An aspartate in a loop of the target, a YruB-family glutaredoxin-like protein from Eubacteriales, offered the starting antibody Fv a negative charge to pair with and a backbone to hydrogen-bond.

Target: MIKVYSVEWCGPCNKVKKYLESKSIPYEAVIVADAKEDRDIVEQISGQRSVPVTTINDQVIIGFDKQKIDAALATLDK

Starting design: VH: EVQLVESGGGLVQPGKSLKLSCEASGFTFSSFTIHWVRQAPGRGLESVAYINDDGSSTKYADAVKGRFTVSRDNAKNLLFLQMNILKSEDTAMYYCARYQLNSHYWGQGTMVTVSS VL: DIQMTQSPSSLPASLGDRVTINCQASQDIGNFLNWYQQKPGKAPKLLIYYASRLADGVPSRFSGSGSGRDSSFTISSLESEDIGSYYCQQRHNGQATFGPGTKLEIK

Predicted complex (target, then binder):
């Protein structure tokens, strides 16, 4: 239900993962290619190729954005 | 709020040129692939062109290849479509659009009419 | 380049009918297929994304299915407000190609 598209050495990606972990929220880490041009799945989901990209019930959050993550998390029980 | 606003449409004669603009706001424009889509009166939707985040990759529909050029000015949040050697079949409403998984953002469109 | 086809091109139907529109891609697009409704003079409205997922605020009588090259869109019981044109769109690549459309008319 929650996925984090990331590369292994991405600082902002780790911030997203640690933020979700601090809230005890399970997620799937989806590792994508190091080169932006090889990240077709990230483009297909978000319209751009930078990571992290987080999906929460198909809501798309680009980058480490606590406000948008919190807003999307609030919709999970609806 | 994500907003896309097209401008520059109008009446032009065949063989002439016209440049369309799309002004973006409410998102980090420079990070996104942006699309031009058109619809001739009474006809279906047609993807015309797209341009990636820094402008290094562009694509065109076969019908406009060699005549249209898409470009962007990321400092000004502007997308452009230079339309050369216009033909009557280019008559359409032109939209700029940004896509993501569960939502799409379209402008209101700008009408281009190519007529003698 | 990915080419999209749709059938039928025109579809007269009666209120309460189950309506099905088909879409075919020239190559495998996985589940990256959308369905749009367009009313005359209006911008397109997203109904279905990721082949089968209902967009926010869209009535449950609309549904989508399929993957790969073949997808379908169904209205379970046609209502008068469903008149309009329907388009599939692939999002597998940046071309984001639309199908040619289906005009849905109430008899």
């Amino acid at each position: 239900m929650i996925k984090v598209y990331s590369v292994e050495w991405c600082g902002p990606c780790n911030k997203v993962k640690k933020y979700l972990e601090s809230k005890s929220i399970p997620y799937e880490a989806v590792i994508v290619a190091d080169a932006k041009e090889d990240r077709d799945i990230v483009e297909q989901i978000s319209g751009q190729r930078s990571v992290p990209v987080t999906t929460i019930n198909d809501q798309v959050i680009i980058g480490f954005d606590k406000q948008k993550i919190d807003a999307a998390l609030a919709t999970l029980d609806k | 709020e994500v907003q896309l606003v097209e401008s520059g449409g109008g009446l032009v004669q065949p063989g002439k040129s016209l440049k369309l603009s799309c002004e973006a706001s409410g998102f980090t424009f420079s990070s996104f692939t942006i699309h031009w889509v058109r619809q001739a009166p009474g006809r279906g939707l047609e993807s015309v062109a797209y341009i990636n985040d820094d402008g290094s990759s562009t694509k065109y529909a076969d019908a406009v290849k060699g005549r249209f050029t898409v470009s962007r000015d990321n400092a000004k949040n502007l997308l452009f479509l230079q339309m050369n050697i216009l033909k009557s079949e280019d008559t359409a409403m032109y939209y700029c659009a940004r896509y993501q998984l569960n939502s799409h953002y379209w402008g209101q469109g700008t009408m281009v009419t190519v007529s003698s | 380049d990915i080419q999209m086809t749709q059938s039928p091109s025109s579809l007269p139907a009666s209120l309460g009918d189950r309506v099905t529109i088909n879409c075919q891609a020239s190559q495998d697009i996985g589940n990256f297929l959308n369905w749009y409704q367009q009313k005359p003079g209006k911008a397109p409205k997203l109904l279905i994304y990721y082949a089968s997922r209902l967009a926010d605020g869209v009535p449950s009588r609309f549904s989508g299915s399929g993957s790969g090259r073949d997808s379908s869109f169904t209205i379970s019981s046609l209502e008068s407000e469903d008149i309009g044109s329907y388009y599939c769109q692939q999002r597998h690549n940046g071309q984001a190609t639309f199908g040619p459309g289906t005009k849905l008319e109430i008899k």

All structures and outcomes here came from computation, and no affinity was measured. H: and L: mark the antibody's heavy and light chains, each numbered sequentially, and unprefixed residues belong to the target. That aspartate was D58, and the site also covered the D40–S46 helix, its flanking loops and a nearby strand. Each variant was compared with the parent, the best design so far.

The first variant, H:Q100->Y/L:R53->Y, replaced a CDR-H3 glutamine lying against S46 and a CDR-L2 arginine salt-bridged to D58. It ranked far lower, and no reliable pose emerged. Tyrosine has no positive charge to offer D58, a plausible cause, although a ring might also have crowded S46.

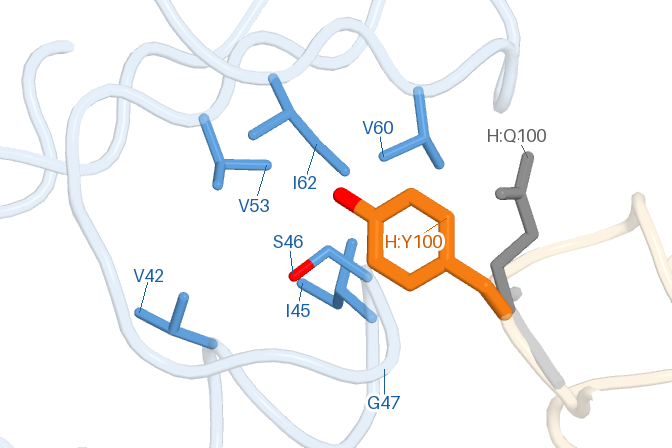
H:Q100->Y overlaid on the parent's pose near S46, with the old side chain gray, the new one orange and target residues blue. Dashes in these pictures mark polar contacts in a single prediction; only those that persist from model to model count as bonds in the text.

In H:F32->G/H:D53->P, the original CDR-H1 ring rested on Q48 and I62, and the CDR-H2 aspartate formed a salt bridge with K36. The calculation strongly disfavored the pair and left its placement uncertain. Glycine offers no ring and proline no charge, so either loss could have been responsible.

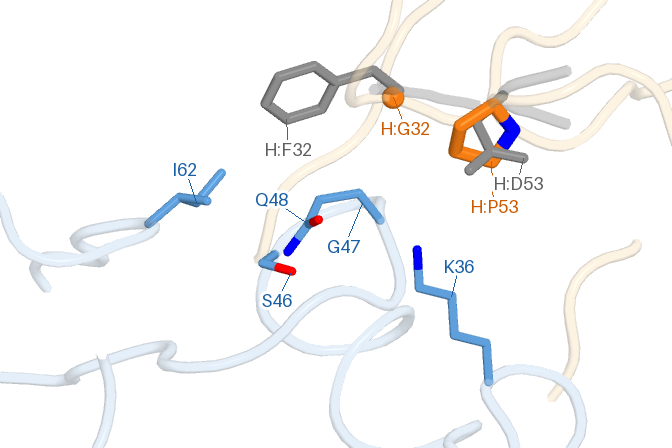
H:F32->G/H:D53->P with K36, Q48 and I62.

H:L101->G/L:R53->Y altered two partners of D58: the arginine, and a CDR-H3 leucine that packed against I45 and D58 while its backbone hydrogen-bonded to that of I45. The mutations were predicted to diminish binding sharply. No dependable complex was obtained, perhaps because packing and charge pairing were removed together.

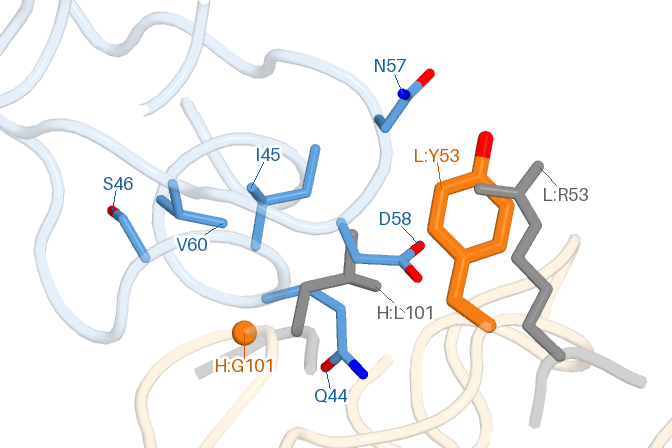
H:L101->G/L:R53->Y near I45 and D58.

H:Y99->V/H:L101->I changed a tyrosine that grazed S46 and G47, along with the leucine on I45. This variant ranked far below the parent, with its pose unresolved. Isoleucine is as hydrophobic as leucine, but both new residues branch next to the backbone, which may have distorted CDR-H3.

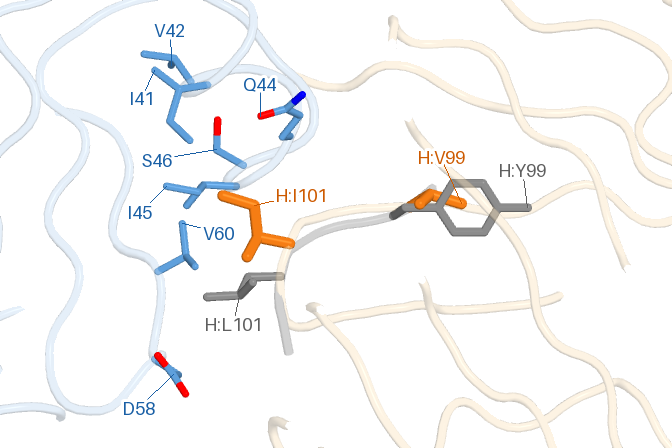
H:Y99->V/H:L101->I superimposed on the parent's pose, near I45, S46 and D58.

H:F32->T/L:R91->K exchanged the ring over Q48 and I62 and a CDR-L3 arginine hydrogen-bonded to the Q44 backbone. Affinity was expected to fall steeply, and the contacts could not be trusted. Threonine covers less surface than phenylalanine, while lysine keeps the charge but lacks arginine's flat array of hydrogen-bond donors. Either might have mattered.

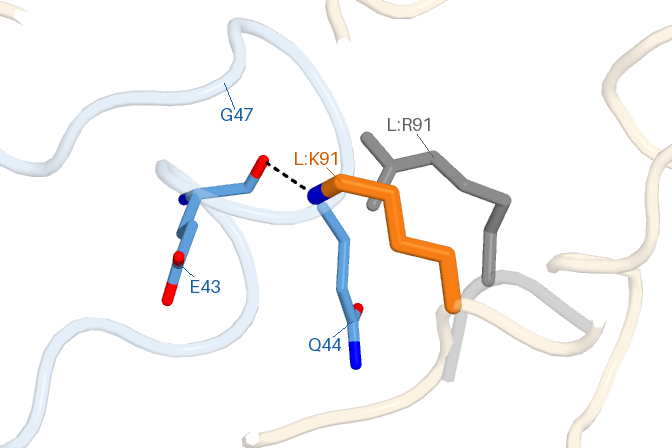
L:R91->K beside E43, Q44 and G47.

H:S31->G/H:L101->S involved a CDR-H1 serine that only brushed Q48, plus the leucine against I45 and D58. The calculation heavily disfavored it, yielding no credible arrangement. A small polar residue is a poor partner for I45, making the leucine's loss the likelier, though unproven, cause.

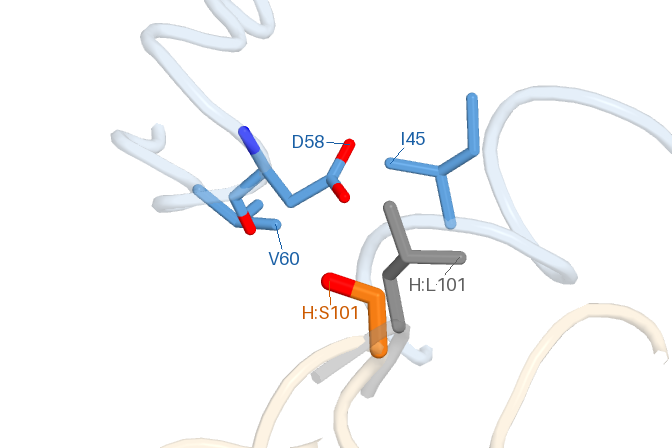
H:L101->S placed on the parent's pose, with I45, D58 and V60.

H:Q100->F/H:L101->A replaced the neighbors that lay on S46 and I45. Predicted binding was greatly diminished, and the Fv found no convincing position. A new ring at one position apparently could not make up for a shortened side chain at the next, and may itself have fitted badly.

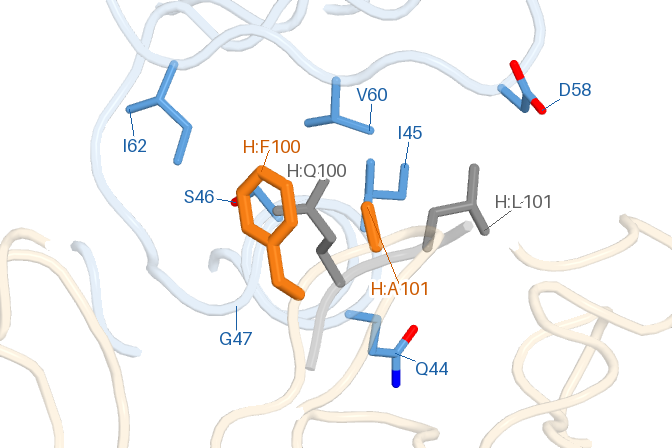
H:Q100->F/H:L101->A near I45, S46 and D58.

In H:L101->F/H:N102->M, the leucine on I45 was exchanged together with an asparagine hydrogen-bonded to the D58 backbone. The variant ranked much lower and lacked a trustworthy pose. Methionine's side chain cannot donate that bond, and phenylalanine may have been too bulky.

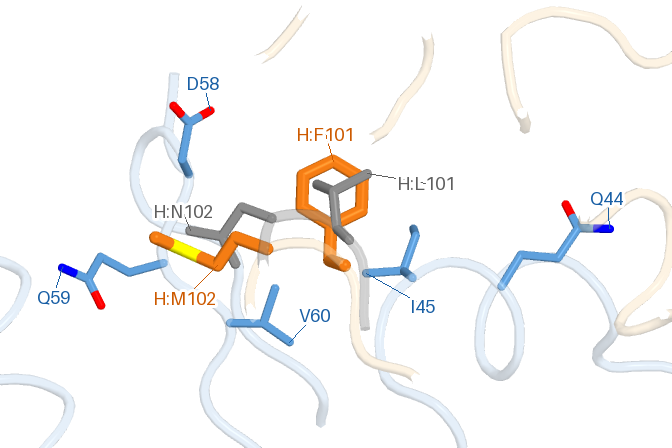
H:L101->F/H:N102->M with I45, D58 and V60.

H:L101->N/L:F32->I changed the same leucine and a CDR-L1 ring that leaned on I41 and Q44. A large drop in affinity was expected, and the binding geometry remained unclear. Asparagine is near leucine in size but polar, and isoleucine lacks a flat face, so packing on the helix may have suffered from both.

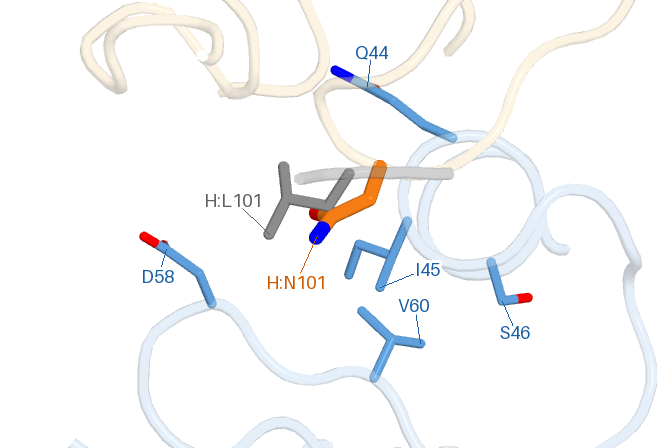
H:L101->N beside I45 and D58.

H:Q100->S/L:Y49->R replaced the glutamine on S46 and a framework tyrosine that both pressed against and hydrogen-bonded to D58. It was strongly disfavored by the calculation, with no settled pose. Extra positive charge near D58 was seemingly no substitute for the tyrosine, or else the loss of glutamine outweighed it.

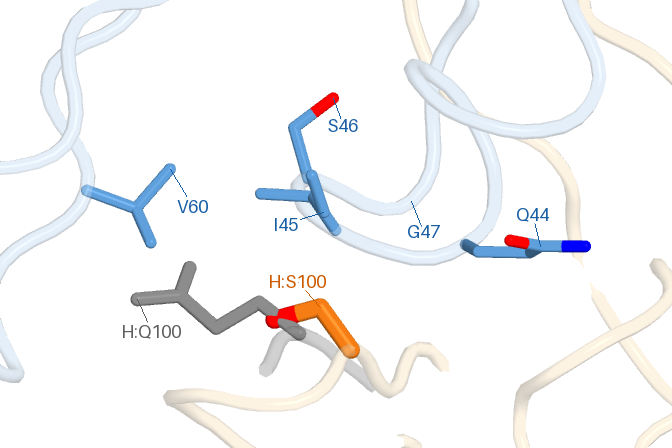
H:Q100->S near I45, S46 and G47.

H:S31->I/L:R53->K changed the serine at the edge of Q48 and the arginine paired with D58. This combination was predicted to boost binding and became the parent. H:I31 lightly touched both Q48 and I62, while L:K53 preserved the packing and salt bridge with D58. A little more nonpolar contact may have helped, but neither mutation was tested alone.

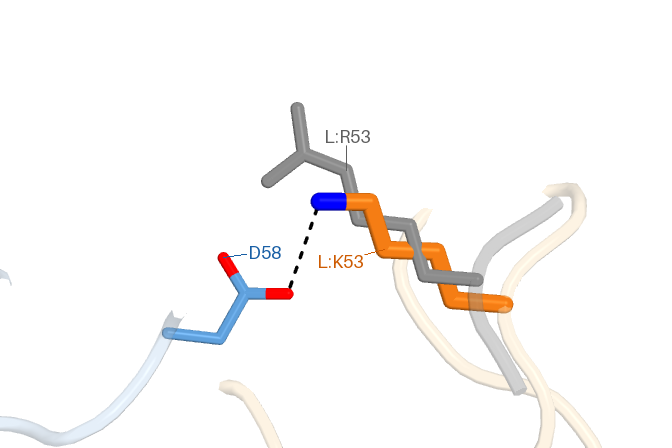
L:R53->K next to D58.

H:I31->V/H:F32->T trimmed the two CDR-H1 residues facing Q48 and I62, the first a glancing contact and the second a firm one. The result ranked far beneath its parent and could not be placed reliably. This echoed the earlier replacements of H:F32, suggesting that this patch needed the ring, although each had a companion mutation.

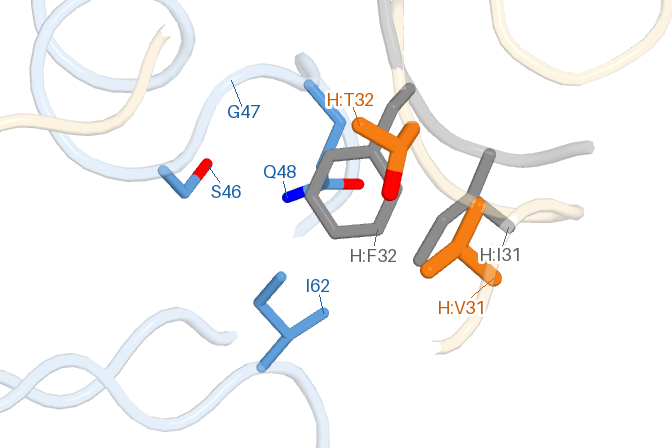
H:I31->V/H:F32->T with Q48 and I62.

In H:T33->S/H:I34->M, the threonine hydrogen-bonded to E43 and, backbone to backbone, to G47, whereas the isoleucine had no lasting target contact. The pair was expected to enhance affinity and was carried forward. Serine kept both bonds, methionine stayed out of the interface, and H:Y50 now hydrogen-bonded to and rested against E43. Removing threonine's methyl group may have made room, or methionine may have shifted the loop from beneath.

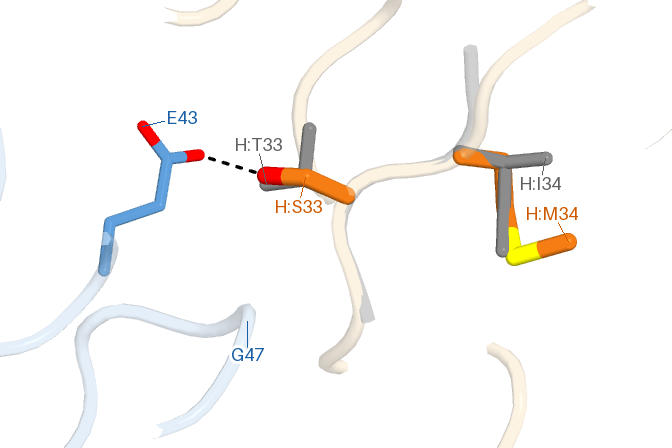
H:T33->S/H:I34->M near E43 and G47.

L:I29->T/L:K53->R changed a CDR-L1 residue with no persistent target contact and returned the lysine paired with D58 to arginine. The calculation favored this variant, making it the parent. Arginine held the same D58 contacts, and threonine remained off the target. Elsewhere, backbone hydrogen bonds appeared from H:L101 and L:R91 to Q44 and from L:N93 to D40, while L:H92 lost its bond to Q44 and H:I31 its contact with Q48. The mutated residues' own contacts did not explain the gain, which may have reflected a slight resettling of the loops.

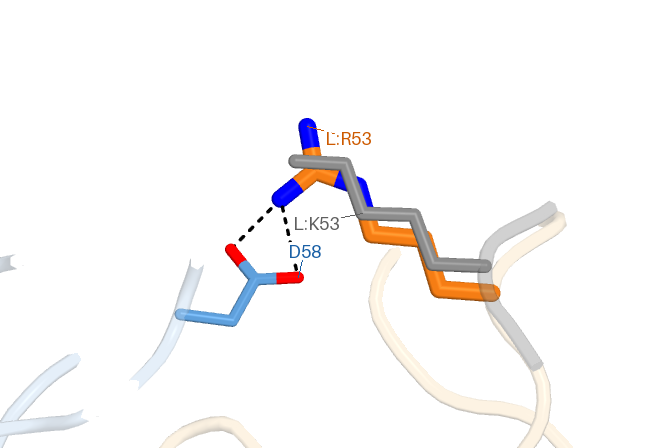
L:K53->R beside D58.

H:S33->G/H:Y99->L replaced the serine bonded to E43 and G47 and the tyrosine skimming S46 and G47. It was predicted to diminish binding severely, and no firm pose was found. Glycine has no hydroxyl for E43, and the tyrosine, also replaced in an earlier disfavored variant, may have supported CDR-H3.

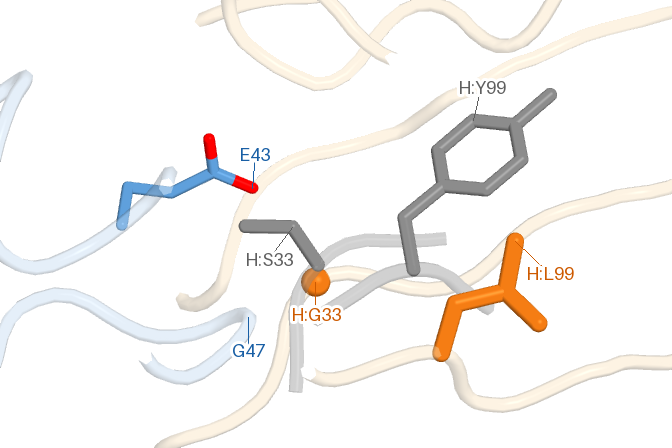
H:S33->G/H:Y99->L with E43 and G47.

The best design overall carried H:S31->I/H:T33->S/H:I34->M/L:I29->T, with L:R53 restored. It ranked far higher than the start and had a confidently predicted interface.

Final design: VH: EVQLVESGGGLVQPGKSLKLSCEASGFTFSIFSMHWVRQAPGRGLESVAYINDDGSSTKYADAVKGRFTVSRDNAKNLLFLQMNILKSEDTAMYYCARYQLNSHYWGQGTMVTVSS VL: DIQMTQSPSSLPASLGDRVTINCQASQDTGNFLNWYQQKPGKAPKLLIYYASRLADGVPSRFSGSGSGRDSSFTISSLESEDIGSYYCQQRHNGQATFGPGTKLEIK

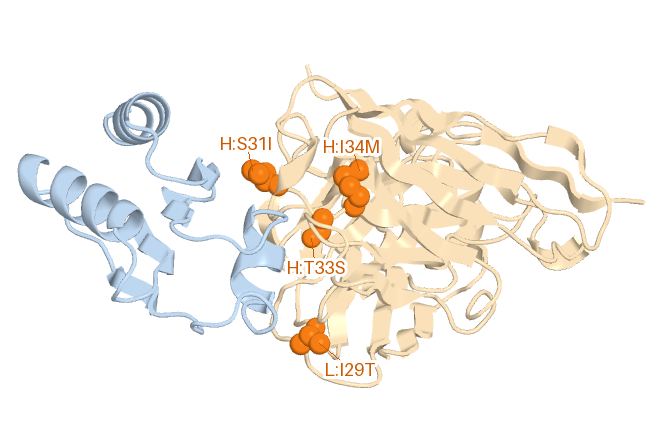
The final complex, with the target pale blue, the binder pale orange and side chains that differ from the start as orange spheres.

For this target, the predictions favored a binder that surrounded D58 with a positive charge at L:53 (arginine or lysine), tyrosine at L:49 and asparagine at H:102. Along the helix they favored leucine at H:101 on I45, glutamine at H:100 on S46, phenylalanine at L:32, and CDR-L3 hydrogen bonds from L:R91 to Q44 and L:N93 to D40. E43 was best served by hydroxyls, from a small residue at H:33 and from H:Y50. H:F32 covered G47, Q48 and I62, and H:D53 paired with K36.

The calculation argued against replacing H:Y99 through H:N102, removing the aromatic rings or neutralizing the salt bridges, though paired mutations left individual blame uncertain. Its gains came from conservative exchanges that preserved polar contacts, combined with changes at or beyond the rim of the interface.